# Mutating a minibinder against a DUF6431 domain-containing protein from Moorella

Target sequence, possibly one domain of the protein: MQLIFYTTVSPEEYCRQGKNFPFPKLDYCPNCRIKVPPQKHGFFDRNAITADFSGRILIRRYYCQYCHTTFSYLPSFCLPHFQYWLE

Starting binder, 92 residues: GEEEEEEIKKLFEEIKELAEKKGFAIGINIISPYEKIGGKKIYFNFVVAASSKREKKLHKFVEKQFKKLLKNITLETIKKFHKKILEFIKSQ

The two are predicted to dock like this:
Amino acid sequence: MQLIFYTTVSPEEYCRQGKNFPFPKLDYCPNCRIKVPPQKHGFFDRNAITADFSGRILIRRYYCQYCHTTFSYLPSFCLPHFQYWLE
Amino acid sequence: GEEEEEEIKKLFEEIKELAEKKGFAIGINIISPYEKIGGKKIYFNFVVAASSKREKKLHKFVEKQFKKLLKNITLETIKKFHKKILEFIKSQ
Repeated sequence: MQLIFYTTVSPEEYCRQGKNFPFPKLDYCPNCRIKVPPQKHGFFDRNAITADFSGRILIRRYYCQYCHTTFSYLPSFCLPHFQYWLE
Repeated sequence: GEEEEEEIKKLFEEIKELAEKKGFAIGINIISPYEKIGGKKIYFNFVVAASSKREKKLHKFVEKQFKKLLKNITLETIKKFHKKILEFIKSQ
């Protein structure tokens, strides 16, 4: 299951923070609605190519043990039609 | 300052509470301007589920407002962004 992750942090800063990036957490499972926050479930990497950035990025994953669903945080700067903040 | 940050935190809690009541899944955190990420600028992160038809509608609205925010990121435009999201959720 893919969640859209909107951030004002630049793609370069996102990559620099790596696994230490402060990802927002959900207070409950977005699939089954149980009020148990999904657990951290590692990362996977992929290529990201935008107008202003090209490189490998980490995609944060979370897991709900009750509905067995994995959630991926897709950064907004990977979406088409976004103009990214460059500071 | 501390005063503006507390106002934004209250707004975030209001959005999260209403979203839960309306059946939306939203996660928000603020990256303090006093942290090393991005220097002295105020940053935030906003995650939204987009799997249901209702959630896709919310996602499209958030996307539209976020594109406007990216043109000029200030404390005032960040507040305006979140207030518009809150108003949208209220209307749902």

The site comprised the target's N-terminal strand and a loop region from Phe21 to Lys35. The binder's second strand paired with that target strand, its second helix covered target Tyr6, and its residues 23–31 lay along the loop. All structures and binding effects here were computed, not measured. Below, residues belong to the binder unless labelled as the target's.

## The rim and the paired strand

Put simply, I37T left predicted binding about as before. Ile37, in a loop, only grazed target Glu13 and Gln17, and threonine made no steady contact, so there was probably little to lose. The starting design remained the current lead.

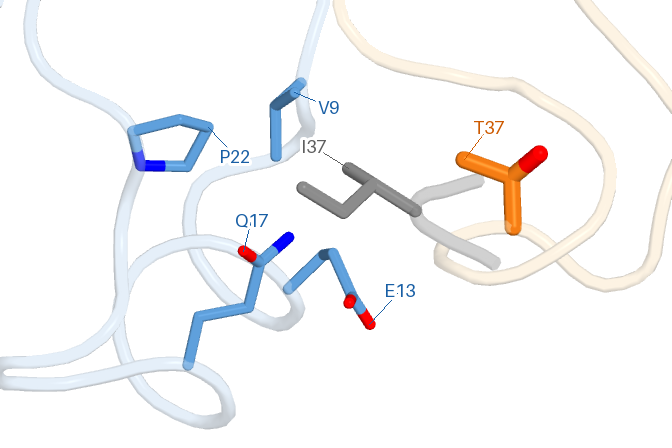
I37T beside target Val9, Glu13, Gln17 and Pro22, with the old side chain gray, the new one orange and target residues blue. The close-ups each come from a single predicted structure, whose polar contacts are dashed; only those that persist from model to model count as bonds in the text.

Relative to the current lead, F46K with V47L was predicted to be highly detrimental. Phe46 had rested on target Tyr6, and Val47 among target Leu3, Phe5, Pro24, Leu26 and Tyr73. The variant could not be placed reliably. Burying a charge or crowding the pocket might explain this.

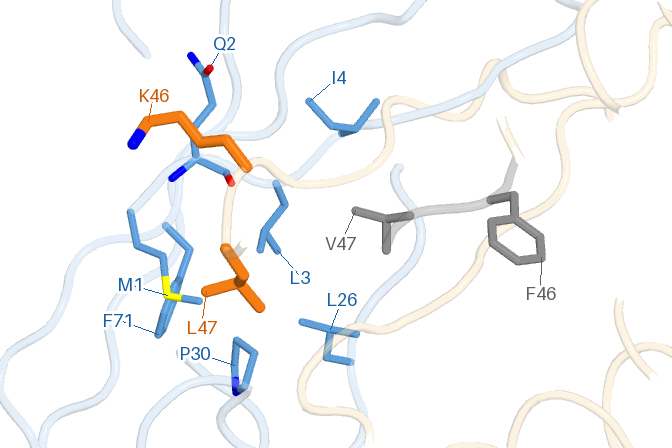
F46K and V47L overlaid on the earlier pose, near target Leu3, Ile4 and Leu26.

Predicted binding under V48L was improved. Leucine kept the backbone hydrogen bond with target Ile4 and also reached target Tyr6, suggesting that its extra length buried more nonpolar surface. This became the current lead.

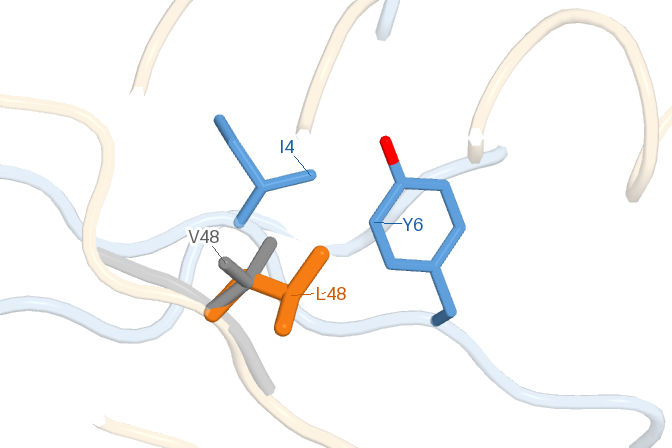
V48L with target Ile4 and Tyr6.

## The second strand and its neighboring helix

N45Y with F66T was likely a large setback. Tyrosine added packing on target Val9 but gave up Asn45's hydrogen bond to target Thr7. On the helix, Phe66 had covered target Tyr6, Thr7 and Thr8, whereas threonine just brushed the first. Either loss could have been responsible.

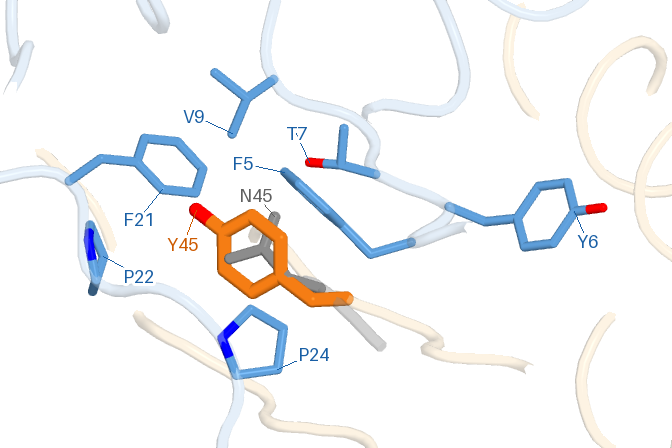
N45Y among target Phe5, Thr7, Val9, Phe21 and Pro24.

By the model's reckoning, the design with A50I and H59V bound about as well as the current lead. Ile50 extended from a loop to target Gln2, Ile4 and Trp85. Val59 lost histidine's side-chain hydrogen bond to target Tyr6 but met target Leu86. Gains and losses may have cancelled, and neither mutation was kept.

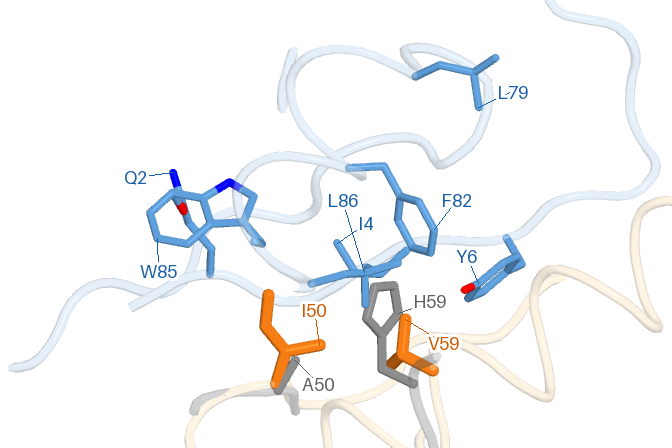
A50I and H59V near target Gln2, Ile4, Tyr6, Trp85 and Leu86.

Introduced together, I26A, N45D and F66S severely compromised predicted affinity. No dependable pose emerged. Aspartate may have put a charge against target Phe5 and Phe21, while the other two mutations stripped hydrophobic bulk from the first strand and second helix.

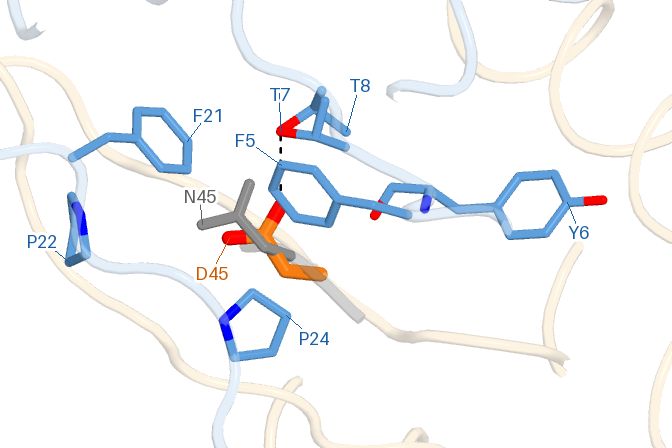
N45D with target Phe5, Thr7, Phe21 and Pro24.

In short, F46L with F66H made the modelled binder stick more tightly. Leu46 preserved both backbone pairing and packing with target Tyr6. His66 still lay against that ring and added a hydrogen bond to the backbone of target Thr7, while Glu20 regained a salt bridge to target Lys35. A polar ring plausibly suited this spot, though neither mutation was tested alone. The pair joined the current lead.

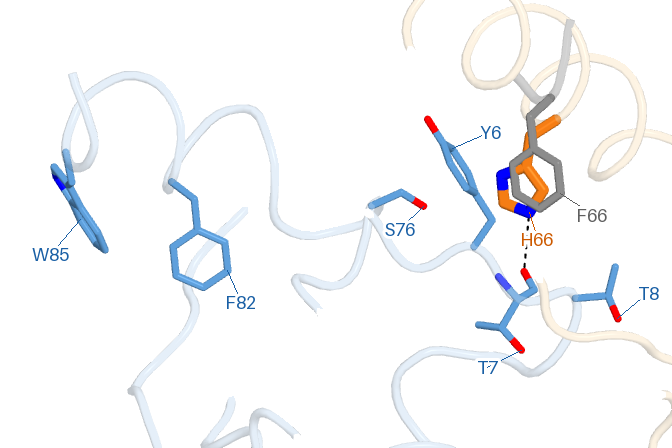
F66H beside target Tyr6, Thr7 and Thr8.

## The loops flanking the strands

Against the current lead, A25E, S51T and L70F together were predicted to harm binding greatly. Glu25 traded alanine's packing on target Pro30 for a salt bridge to target Arg33, which Thr51 also hydrogen-bonded, and Phe70 met target Phe77. The binder shifted, however, and Glu20 lost target Tyr28 and Lys35. The new polar contacts apparently could not compensate.

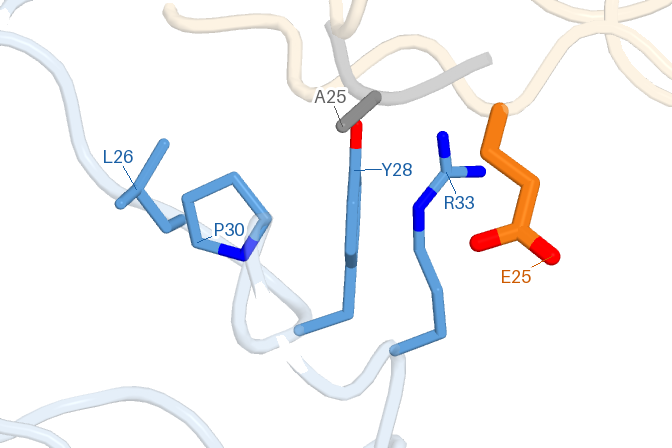
A25E near target Leu26, Tyr28, Pro30 and Arg33.

Under A25V, Y34T and A49L, computed binding was improved. Val25 added target Leu26 to alanine's contacts with target Tyr28 and Pro30. Leu49 settled against target Met1 and Leu3, where alanine had made little contact. Position 34 had no steady partner before or after, so the two larger hydrophobic residues were the likelier contributors. All three entered the current lead.

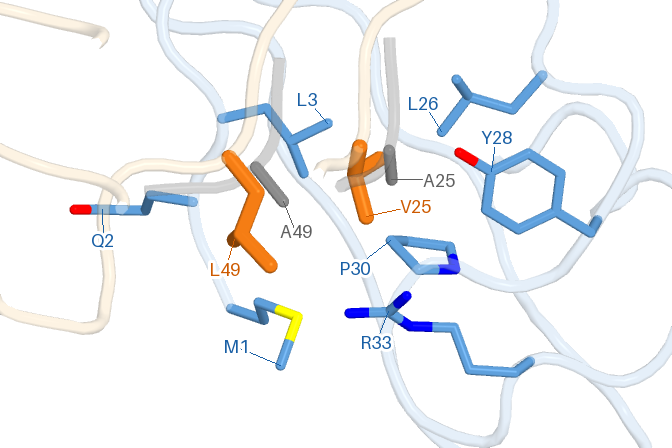
A25V and A49L with target Met1, Leu3, Leu26, Tyr28 and Pro30.

## Along the target's N-terminal strand

I26V with H59L was likely a setback. Position 26 stayed at the margin of the interface. Leu59 touched target Ile4 and Tyr6 but lost both hydrogen bonds to the latter, whereas Val59 had earlier kept the backbone one. That difference, or looser binder packing around Val26, may have mattered.

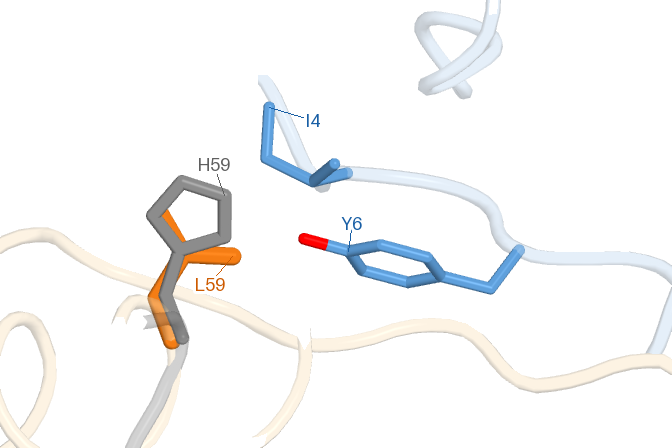
H59L beside target Ile4 and Tyr6.

The model rated the L49I design a weaker binder than the current lead. Isoleucine held on to target Met1 but lost target Leu3. Since the two side chains are isomers, branching nearer the backbone probably fitted less well.

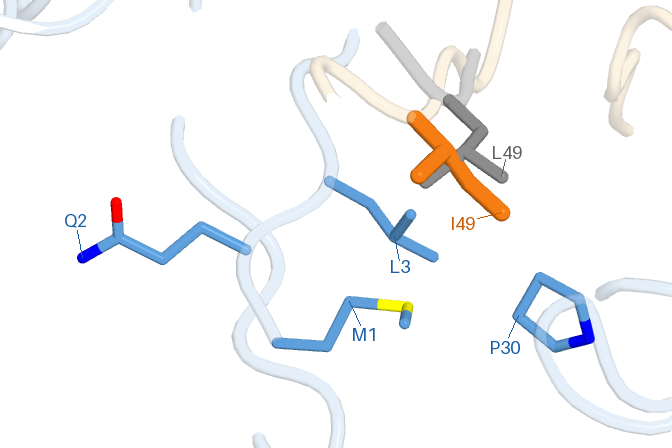
L49I near target Met1, Gln2, Leu3 and Pro30.

Introduced into the binder, V47A compromised the expected affinity. Alanine retained target Pro24 and Tyr73 but no longer reached target Leu3 and Phe5, presumably leaving the pocket underfilled. Phe24 also lost its backbone hydrogen bond to target Tyr28.

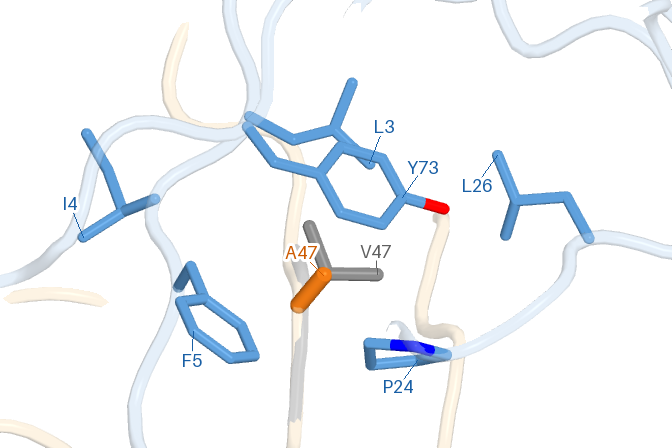
V47A among target Leu3, Phe5, Pro24 and Tyr73.

Put simply, F44L with H59A was predicted to stick about as before. Leu44 lost packing on target Thr8 but kept its backbone hydrogen bonds there. Like Val59, Ala59 kept the backbone bond to target Tyr6 and met target Leu86, suggesting that histidine's side chain was replaceable. The current lead stood.

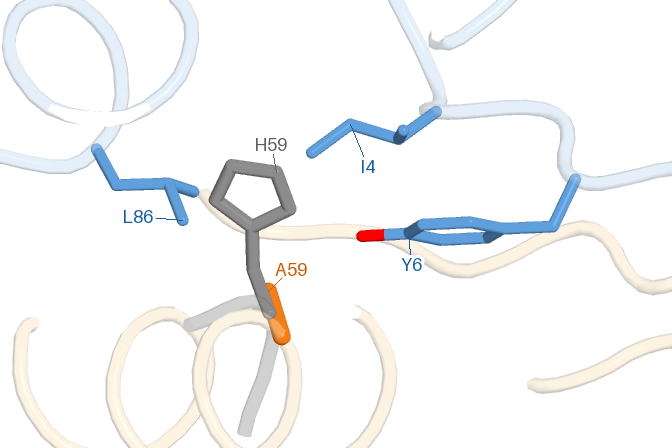
H59A with target Ile4, Tyr6 and Leu86.

Relative to the current lead, E20N, I28A and F44L together were predicted to be neutral. Asn20, on the first helix, lost the salt bridge to target Lys35, position 28 still only skimmed target Pro24, and Leu44 maintained the contacts with target Thr8. The salt bridge thus seemed dispensable. None of these was carried forward.

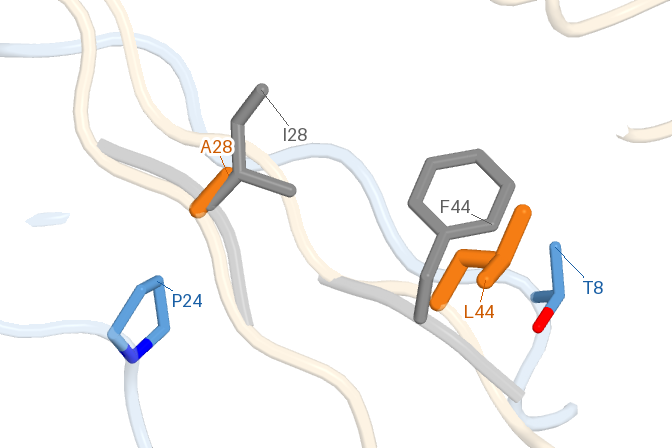
F44L and I28A with target Thr8 and Pro24.

## Facing the target's loop

Modelled binding under V25K was badly impaired. Valine had nestled against target Leu26, Tyr28 and Pro30, whereas lysine merely grazed target Pro30 and Asn31. Neighboring Phe24 lost its backbone hydrogen bond too. A long, charged side chain seemed ill suited to this nonpolar patch.

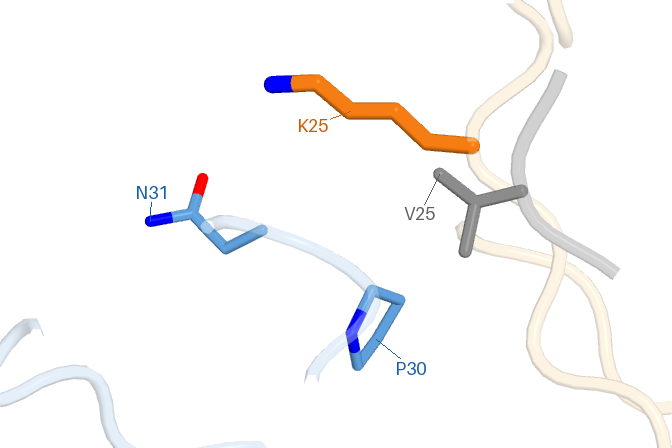
V25K near target Pro30 and Asn31, with the old binder overlaid on the new pose.

The combination of V25P, E35K and H66F was likely a major setback. Pro25 kept only target Tyr28, and Phe24's backbone bond was again lost, perhaps because proline constrained the loop. Position 35 had no steady contact either way. Phe66 gained packing but forfeited the hydrogen bond to target Thr7, so the blame could be shared.

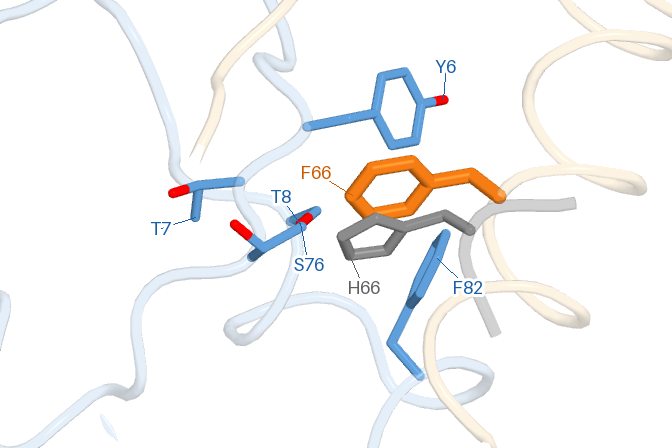
H66F beside target Tyr6, Thr7, Thr8 and Phe82.

By the model's reckoning, the design with V25A, I26Q and L69F bound far more weakly than the current lead. It yielded no trustworthy pose, so contacts could not explain the result. Earlier leads had accommodated Ala25, which cast suspicion on polar Gln26 or bulky Phe69, possibly acting through the binder's own fold.

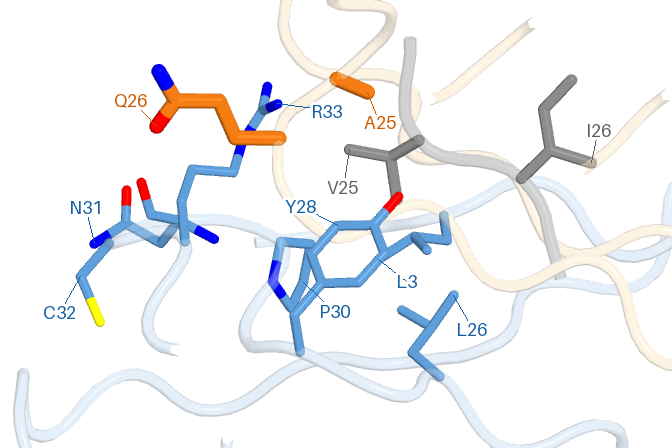
V25A and I26Q overlaid on the earlier pose, near target Leu26, Tyr28 and Pro30.

## The whole interface

The best design carried A25V, Y34T, F46L, V48L, A49L and F66H. It was predicted to bind far better than the start, with a confidently modelled interface.

Final sequence: GEEEEEEIKKLFEEIKELAEKKGFVIGINIISPTEKIGGKKIYFNLVLLASSKREKKLHKFVEKQHKKLLKNITLETIKKFHKKILEFIKSQ

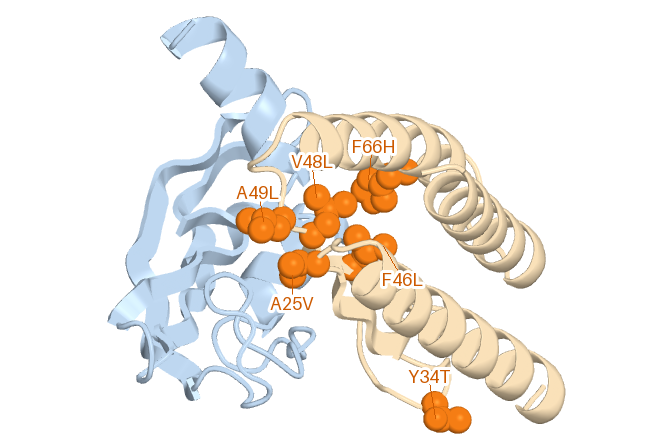
The final complex, with the target pale blue, the binder pale orange and side chains differing from the start as orange spheres.

Overall, the predictions favored backbone pairing from binder positions 44, 46 and 48 to target Thr8, Tyr6 and Ile4, supported by well-fitted nonpolar side chains: Val47 in the pocket by target Phe5, Leu48 against target Tyr6, Leu49 on target Met1 and Leu3, and Val25 on the target's loop. They also favored designs with Asn45 and His66 hydrogen-bonding to target Thr7, alongside Leu46, although these positions changed only in combinations.

The side chains at 20, 37 and 44 appeared more forgiving. The predictions argued against lysine at 25, alanine at 47 and isoleucine at 49. With less certainty about the cause, they also disfavored glutamate or proline at 25, charges at 45 or 46, tyrosine at 45, small polar residues at 66 and replacing Ile26.